# Editing a minibinder against a Winogradskyella DUF2147 protein

The site on this DUF2147 domain-containing protein from Winogradskyella posed a mixed chemical problem. Its strands and loops presented aromatic and aliphatic side chains beside lysines and an aspartate, so a binder had to cover nonpolar surface while accommodating charges and backbone polar groups. All structures and binding changes described here were computed, not measured.

Target sequence: MKHILWLILFCFISNLHSQSILGKWKTIDDETGEEKSIVNIYMKDGKYFGDIVELINPKQSNPLCDVCKGENKDKPVLGMTIIKDMELSDDVYESGTILNPSNGKVYKCQLKLEENNNLLQVRGYVAFFYKTQYWKRVN

Starting 75-residue binder: QFFNEPGFEIPTDTPEQRKAAVKLLVKEAKLNKDNKELLELILRALIKILRQGVSEKDRKKIVKAIREIKKYLAQ

Backbone model:
Amino acid sequence: MKHILWLILFCFISNLHSQSILGKWKTIDDETGEEKSIVNIYMKDGKYFGDIVELINPKQSNPLCDVCKGENKDKPVLGMTIIKDMELSDDVYESGTILNPSNGKVYKCQLKLEENNNLLQVRGYVAFFYKTQYWKRVN
Amino acid sequence: QFFNEPGFEIPTDTPEQRKAAVKLLVKEAKLNKDNKELLELILRALIKILRQGVSEKDRKKIVKAIREIKKYLAQ
């Protein structure tokens, strides 16, 4: 009984620490390959969200999203929720959106954790067209 | 920066992917005559596929579709 209880606890701990997109991710500029920001991915009400929690070497001390629409118009990029309403299905997160603060556009989003768990595939869609980025986990 | 144009794409690396893409792109252009952003992406993808190489039958289909898409975009 005592050894069975430890085995059950070990299985729970393993499941809690493995294969999750939760946490902080460095975003990579498409054009330069430079790290641009840190996004924190978290869960709320059974769905996944991502906020910009840090800007890396920003050109301006407090950049605003003047190209955004609605609630994000002229709001600080730092602290902005850019990933919204993602849902996990099998190994893929989908059904939500990603906002690009550089152009103010919102795309249908897909997220997939790569095999090494330290690389996140991020896809934005315009209908069936897509573009892919890879973000690196912050350890 | 995220998702800068013109980098949006669909799979066209194999002949099978190109054939599937032509079928989808021609269909979606007809269904989305008022969506200029999507039509521009479709137009560029069809031109890319034409340059990559396709059957003579698919070449004729693509050329016709490109002509029609340019009409939609001119409205």

In the starting model, the binder's N-terminal loop ran along the target, while helices 1 and 2 gathered around target F128 and F129. Each design was made from, and compared with, the best so far, called the reference. All edits refer to binder positions.

## Design 1: I10→M/L25→Q/E37→K/L41→V

The binder bearing I10→M/L25→Q/E37→K/L41→V was predicted to underperform the reference by far, and had no reliable pose. Binder I10 (loop), L25 (helix 1) and L41 (helix 2) had all touched target F129, and binder E37 had formed a salt bridge with target K105. Poorer aromatic coverage and charge reversal could both have contributed.

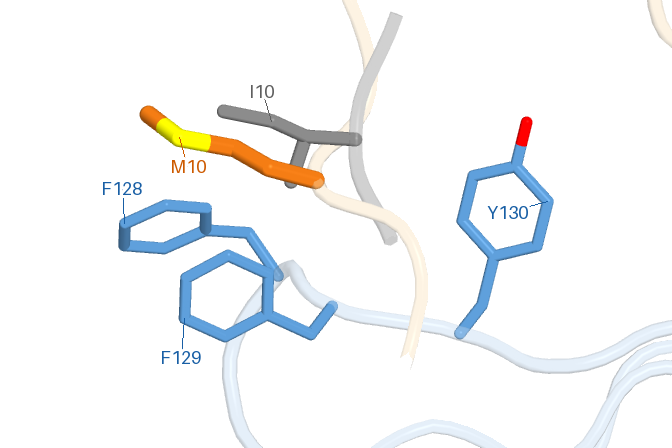
I10→M beside target F128, F129 and Y130, with the old side chain gray, the new one orange and target residues blue. In every panel, a dashed line is a polar contact in that particular model; the text follows the consensus of the predictions, so the two can differ.

## Design 2: Q1→H/F2→I/G7→D/L24→E

Variant Q1→H/F2→I/G7→D/L24→E behaved in the model as a severely compromised binder, with uncertain placement. Binder Q1 had hydrogen-bonded to target D29 and Q133, F2 had nestled against target I82, I98 and W135, and G7 had only grazed the surface. Removing the ring, or putting a carboxylate where L24 met target F128, may have been costly.

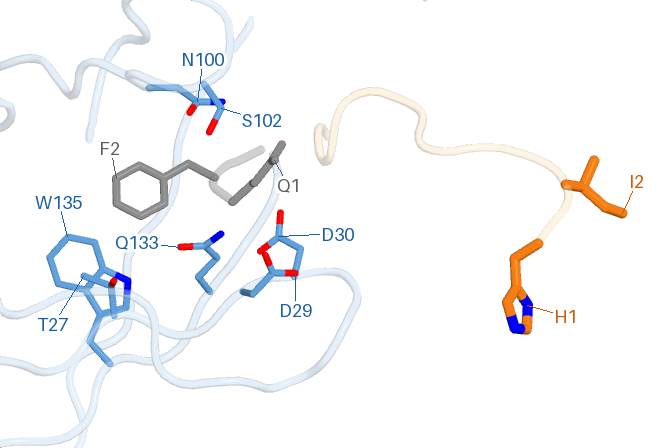
F2→I and Q1→H, overlaid on the earlier pose, near target D29, N100, Q133 and W135.

## Design 3: N4→G/E5→F/E9→P/L38→F

Judged against the reference, N4→G/E5→F/E9→P/L38→F conferred greatly diminished predicted binding, and no pose could be trusted. In the loop, binder E5 had paired with target K105, while N4 and E9 had made backbone hydrogen bonds to target K131 and Y130. Proline lacks an amide hydrogen and may have disrupted this arrangement. Phenylalanine also added bulk where L38 had met target A127 and F129.

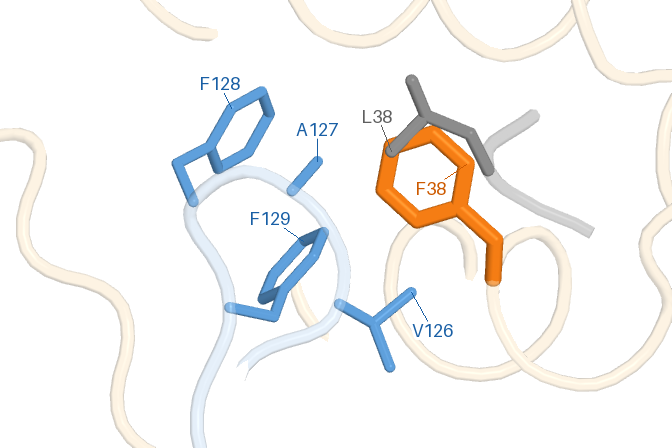
L38→F beside target V126, A127, F128 and F129.

## Design 4: F2→Y/E9→I/L24→K/L41→I

For the F2→Y/E9→I/L24→K/L41→I variant, expected binding was much weaker than the reference's. The edits added a hydroxyl to the binder ring beside target I98, a charge beside target F128, and β-branching at positions 9 and 41. Without a dependable pose, their effects could not be separated.

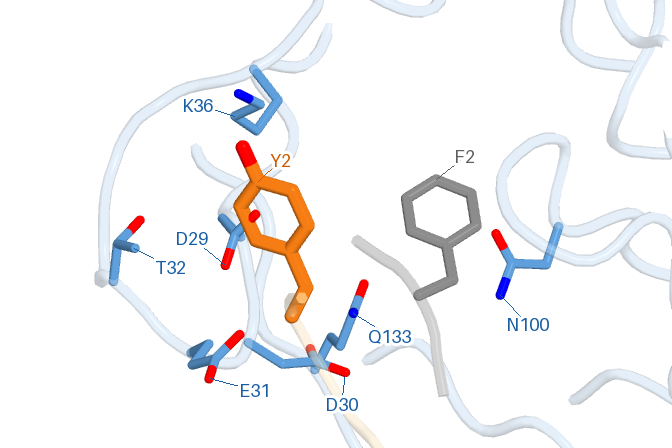
F2→Y, overlaid on the earlier pose, near target D29, D30, N100 and Q133.

## Design 5: F8→V/L24→Y/L41→N/I42→M

The F8→V/L24→Y/L41→N/I42→M form was predicted to grip the target far less tightly, and its position was unresolved. Binder F8 had spanned a patch including target Y107, V126 and F129, while L24, L41 and I42 had flanked target F128 or F129. A small valine and a polar asparagine plausibly covered this surface poorly.

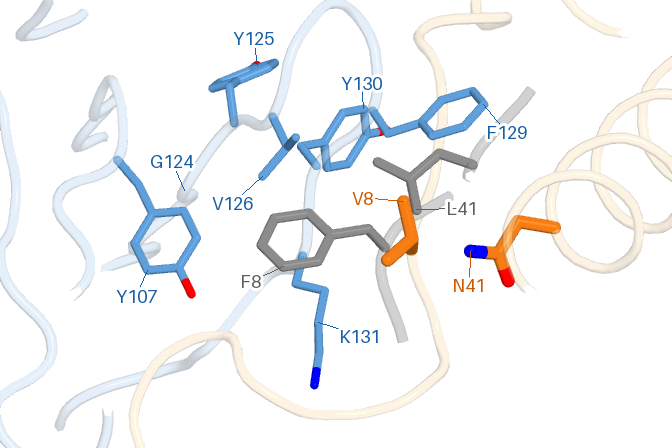
F8→V and L41→N near target Y107, V126, F129 and K131.

## Design 6: L24→V/L38→M

The binder bearing L24→V/L38→M underperformed the reference in the calculation and lacked a convincing pose. The binder's leucines had rested on target F128 and on target A127 and F129, respectively. Both replacements were nonpolar, suggesting that shape mattered at one or both positions.

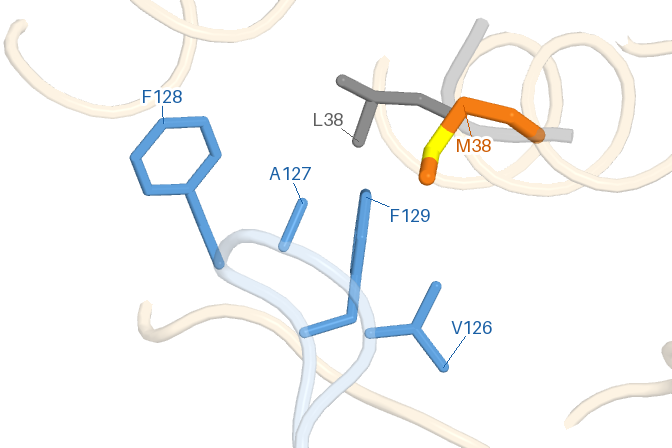
L38→M beside target V126, A127, F128 and F129.

## Design 7: F2→L/E28→R/E37→R/L41→I

Variant F2→L/E28→R/E37→R/L41→I was modelled as a badly compromised binder, with no settled placement. Besides losing the F2 ring and reshaping position 41, it reversed the charges of binder E28, beside target F128, and E37, the partner of target K105. Repulsion from that lysine was one possible cause.

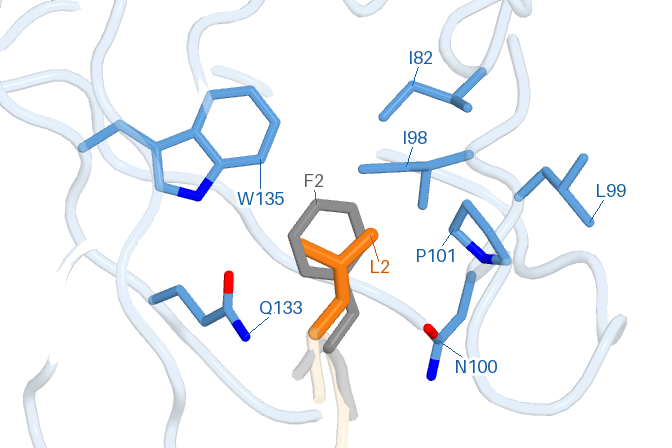
F2→L near target I82, I98, N100 and W135.

## Design 8: L24→Y/A45→V

Relative to the reference, L24→Y/A45→V conferred sharply diminished predicted binding. Binder L24 had touched target F128, and A45, on helix 2, target F129. Either larger side chain might have crowded these rings, although no reliable pose was available to confirm it.

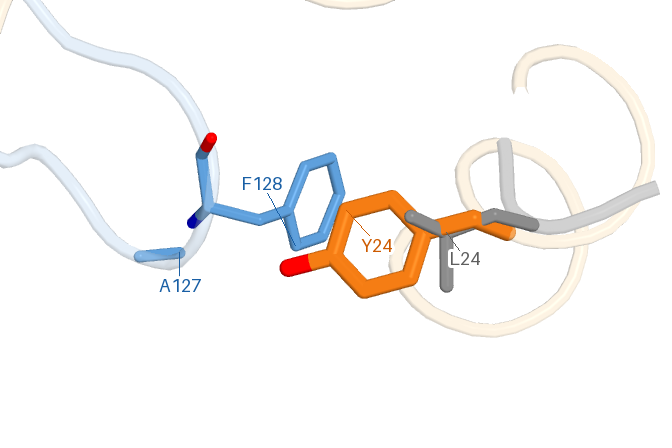
L24→Y, overlaid on the earlier pose, beside target A127 and F128.

## Design 9: G7→D/I10→R

For the G7→D/I10→R variant, binding was expected to be weaker than the reference's. The pose shifted, with binder D7 pairing its backbone with target Y130 and E9 now doing so with target F128. Binder R10 kept isoleucine's contact with target F128 but not F129, and F2 and F3 lost contacts with target W135 and I98, respectively. The new backbone pairing apparently did not offset these losses.

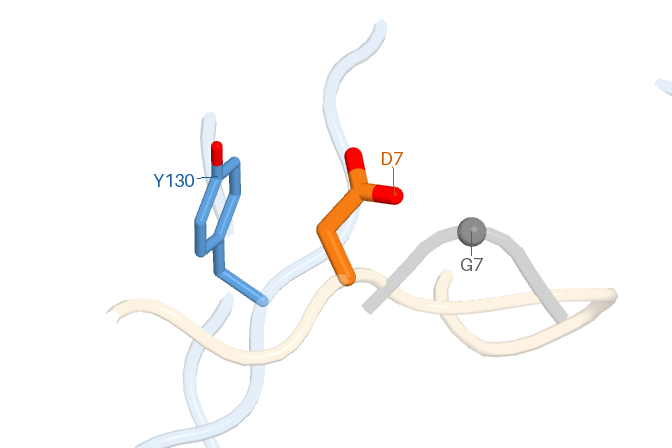
G7→D beside target Y130, with the old binder overlaid on the new pose.

## Design 10: P6→W/E9→L

The P6→W/E9→L form was predicted to grip the target more tightly and became the reference. Binder P6 had made no steady contact, whereas W6 lay against target V126, F129, Y130 and K131, much of the surface formerly covered by F8. Binder L9 settled against target Y125, F128 and Y130.

The pose shifted so that the backbones of binder G7 and L9 bonded to target Y130 and F128, respectively. Binder F8 now lay on target F128 and F129, while F2 and F3 disengaged. Design 9 had shown similar backbone pairing, so the added nonpolar packing was the likelier source of the gain, though neither edit was tested alone.

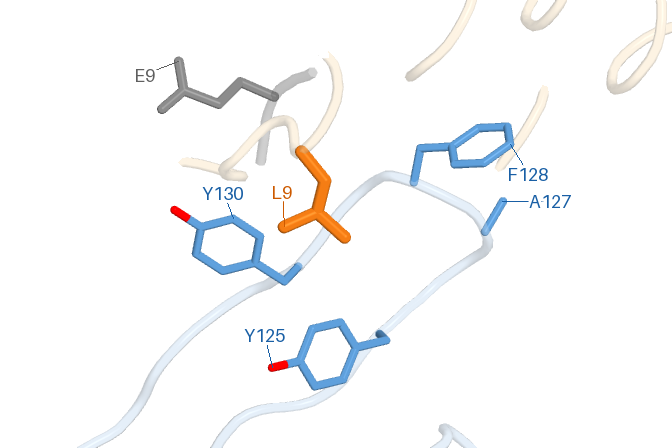
E9→L near target Y125, A127, F128 and Y130, with the old binder overlaid on the new pose.

## Design 11: G7→A/F8→S/E37→R/I42→L

The binder bearing G7→A/F8→S/E37→R/I42→L was predicted to fall far below the new reference, and could not be placed with confidence. Serine removed the binder ring lying on target F128 and F129, and arginine replaced a glutamate bonded to target K105 and Y107. Either seemed more disruptive than the modest changes at positions 7 and 42.

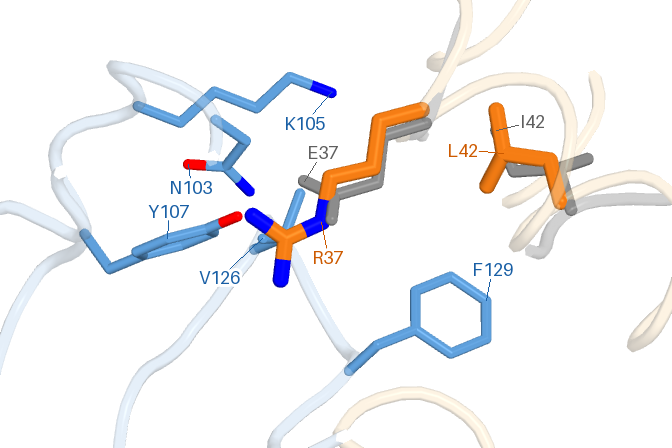
E37→R and I42→L, overlaid on the earlier pose, near target K105, Y107 and F129.

## Design 12: F3→I/E37→S/I42→V/A45→L

Variant F3→I/E37→S/I42→V/A45→L emerged as a far poorer predicted binder, without a credible pose. Binder F3 had no steady contact to lose. On helix 2, serine was probably too short to reach target K105 and Y107, while shrinking I42 and enlarging A45 may have spoiled the fit around target F129.

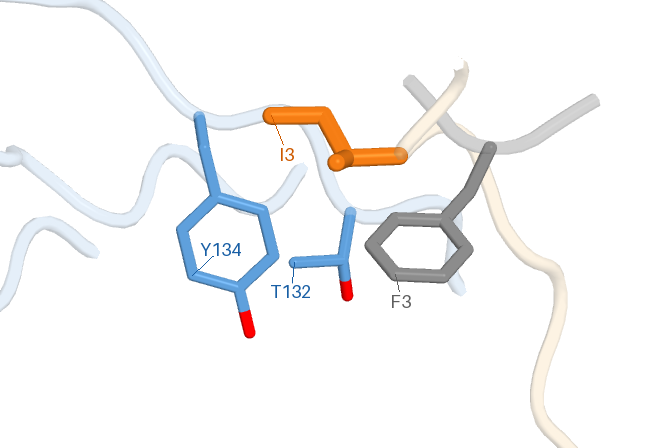
F3→I near target T132 and Y134.

## Design 13: N4→Y/W6→Y/F8→W/L41→M

Judged against the reference, N4→Y/W6→Y/F8→W/L41→M conferred diminished modelled binding. Binder Y6 retained only target F129 from tryptophan's broad patch, W8 lost target F128, and Y4 lost the backbone hydrogen bond to target K131. Binder M41 reached target V126 and K131, and F3 gained contacts around target D30, but these evidently did not compensate.

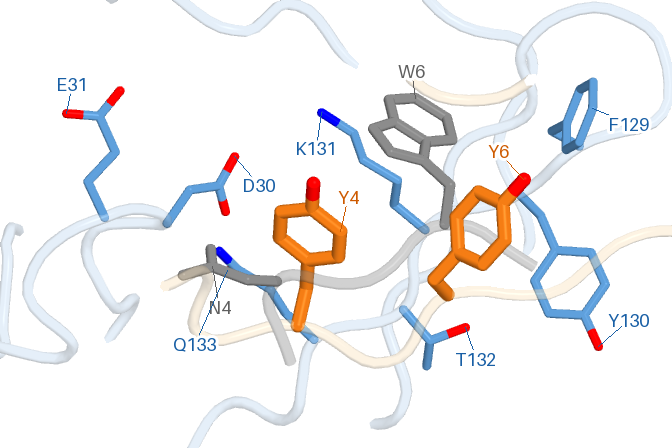
W6→Y and N4→Y near target D30, F129, Y130 and K131.

## Design 14: E28→Q/L41→I

For the E28→Q/L41→I variant, the model anticipated weaker binding than the reference's. Binder Q28 kept target F128 but lost A127, I41 stayed on target F129, and W6 gained target Y107. These small differences did not clearly explain the decline.

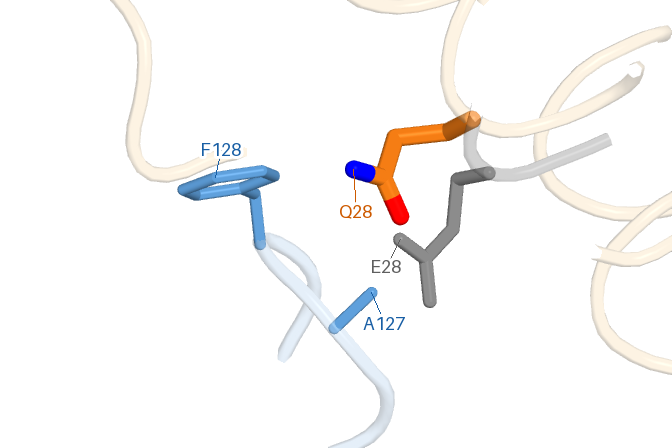
E28→Q beside target A127 and F128.

## Design 15: F8→Y/L9→F

The F8→Y/L9→F form was computed to hold the target much less tightly, with no trustworthy pose. Binder F8 had lain on target F128 and F129, and L9 among target Y125, F128 and Y130. The added hydroxyl or the bulkier ring may not have fitted these aromatic surroundings.

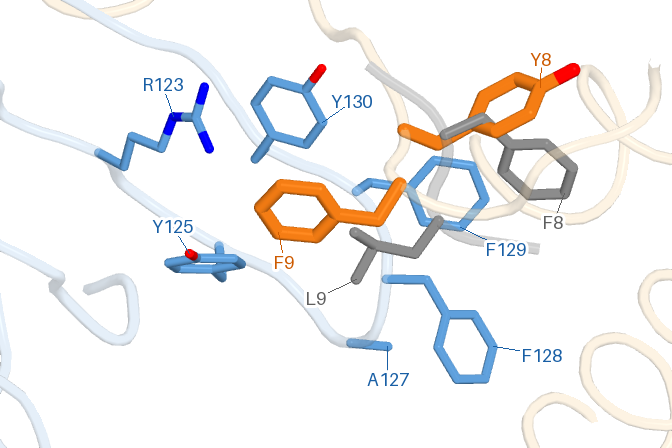
L9→F and F8→Y near target Y125, F128, F129 and Y130.

## Design 16: E5→Q/L38→M

The binder bearing E5→Q/L38→M underperformed the reference by a wide predicted margin. Binder E5 had only brushed the surface, and Q5 gained a hydrogen bond to the backbone of target D30. Binder M38 kept leucine's contacts with target V126, A127 and F129, while E37 stopped packing against target Y107. The contacts did not account for so large a drop.

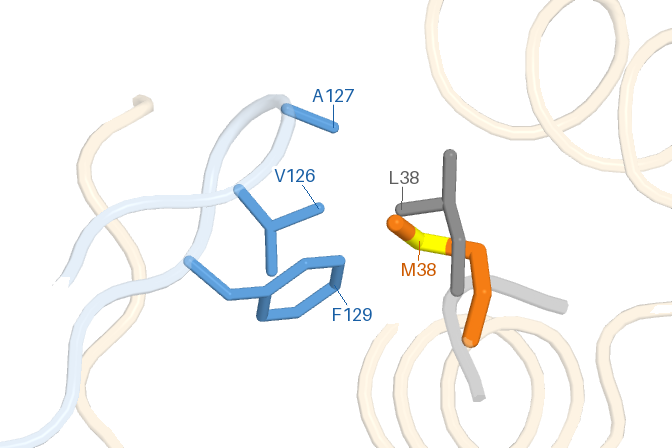
L38→M beside target V126, A127 and F129.

## Design 17: L25→V/I42→M

Variant L25→V/I42→M behaved as a compromised binder in the prediction. The shorter V25 left target F129 and only skimmed F128, whereas binder M42 preserved isoleucine's contact with target F129. Binder E37 also stopped packing against target K105. Reduced reach from helix 1 was a plausible cause.

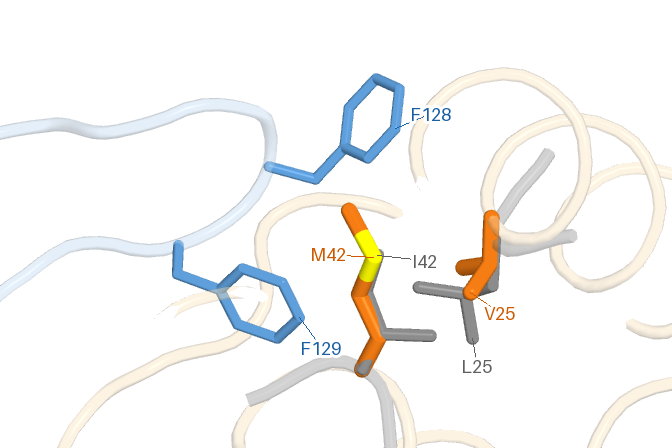
I42→M and L25→V beside target F128 and F129.

## Design 18: L9→N/I10→E/L24→K/E37→K

Compared with the reference, L9→N/I10→E/L24→K/E37→K conferred heavily diminished predicted binding. Binder N9 kept its backbone bond to target F128 but lost Y125, and E10 and K24 put charges against target F128. Binder K37 abandoned target K105 and Y107, and L38 lost target V126 and A127. Backbone pairing appeared insufficient once the surrounding side chains became polar.

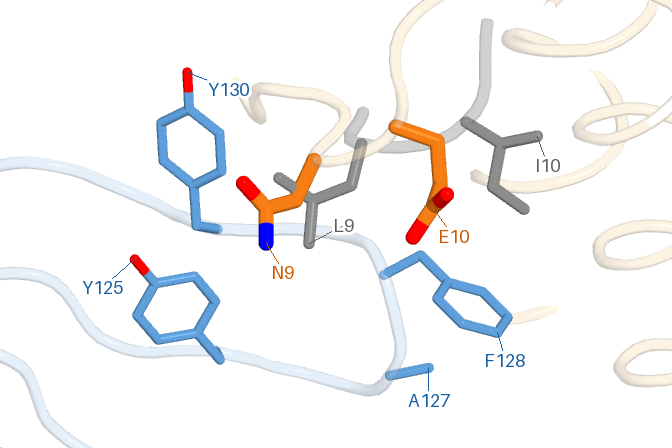
L9→N and I10→E near target Y125, A127, F128 and Y130.

## Design 19: F2→K/G7→K/I10→F/L41→I

For the F2→K/G7→K/I10→F/L41→I variant, expected binding was stronger than the reference's, and all its edits were carried forward. Binder K2, like F2, made no steady contact. Binder K7 kept the backbone bond to target Y130 and added packing against it, plausibly through its methylene chain. Binder F10 brought a ring to target F128, and I41 remained on target F129.

Binder W6 extended to target Y107, G124 and Y125, while E37 lost its salt bridge to target K105. Broader packing probably outweighed that loss, but no single edit could be credited, and L41→I had also appeared in weaker designs.

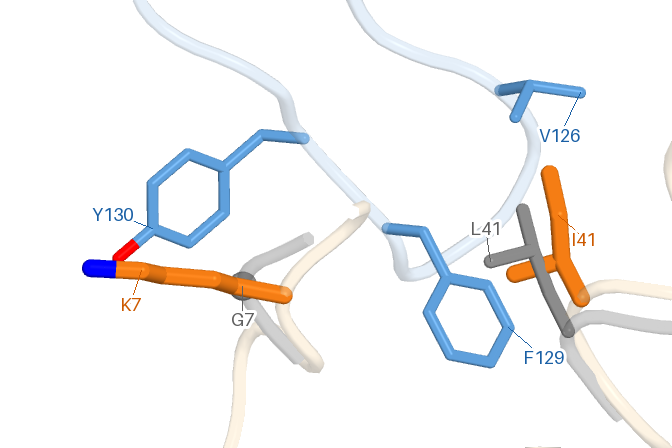
G7→K and L41→I near target V126, F129 and Y130.

## The resulting binder

Design 19 was the best overall. It carried F2→K/P6→W/G7→K/E9→L/I10→F/L41→I, had a confidently modelled interface and was predicted to bind far better than the starting design.

Final sequence: QKFNEWKFLFPTDTPEQRKAAVKLLVKEAKLNKDNKELLEIILRALIKILRQGVSEKDRKKIVKAIREIKKYLAQ

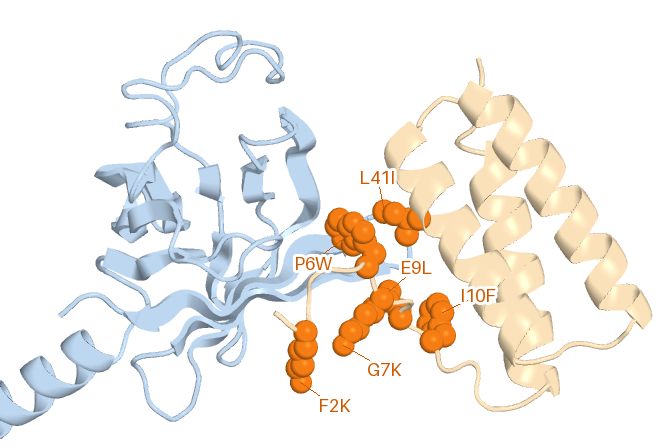
The final complex, with the target pale blue, the binder pale orange and side chains that differ from the start as orange spheres.

## What the target asks of a binder

The predictions favored a loop that paired its backbone with target F128 and Y130, through binder positions 9 and 7, and covered the neighboring aromatic surface. They favored tryptophan at binder position 6 to span the patch around target Y107, V126 and F129, phenylalanine at 8, leucine at 9 and a nonpolar residue at 10. Position 7 accepted lysine, as did position 2 once it had left the interface.

On the helices, the preferred designs surrounded target F128 and F129 with aliphatic side chains: leucine at binder positions 24, 25 and 38, leucine or isoleucine at 41, isoleucine at 42 and a small alanine at 45. They also retained binder E28, beside target A127 and F128, and E37, which ended with a hydrogen bond to target Y107 and no salt bridge.

The predictions disfavored designs with new charged or polar side chains at binder positions 8 to 10, 24 or 25, a positive charge at 37, methionine at 38 or extra bulk at 45. Because every design combined edits, these preferences remained inferences about individual positions.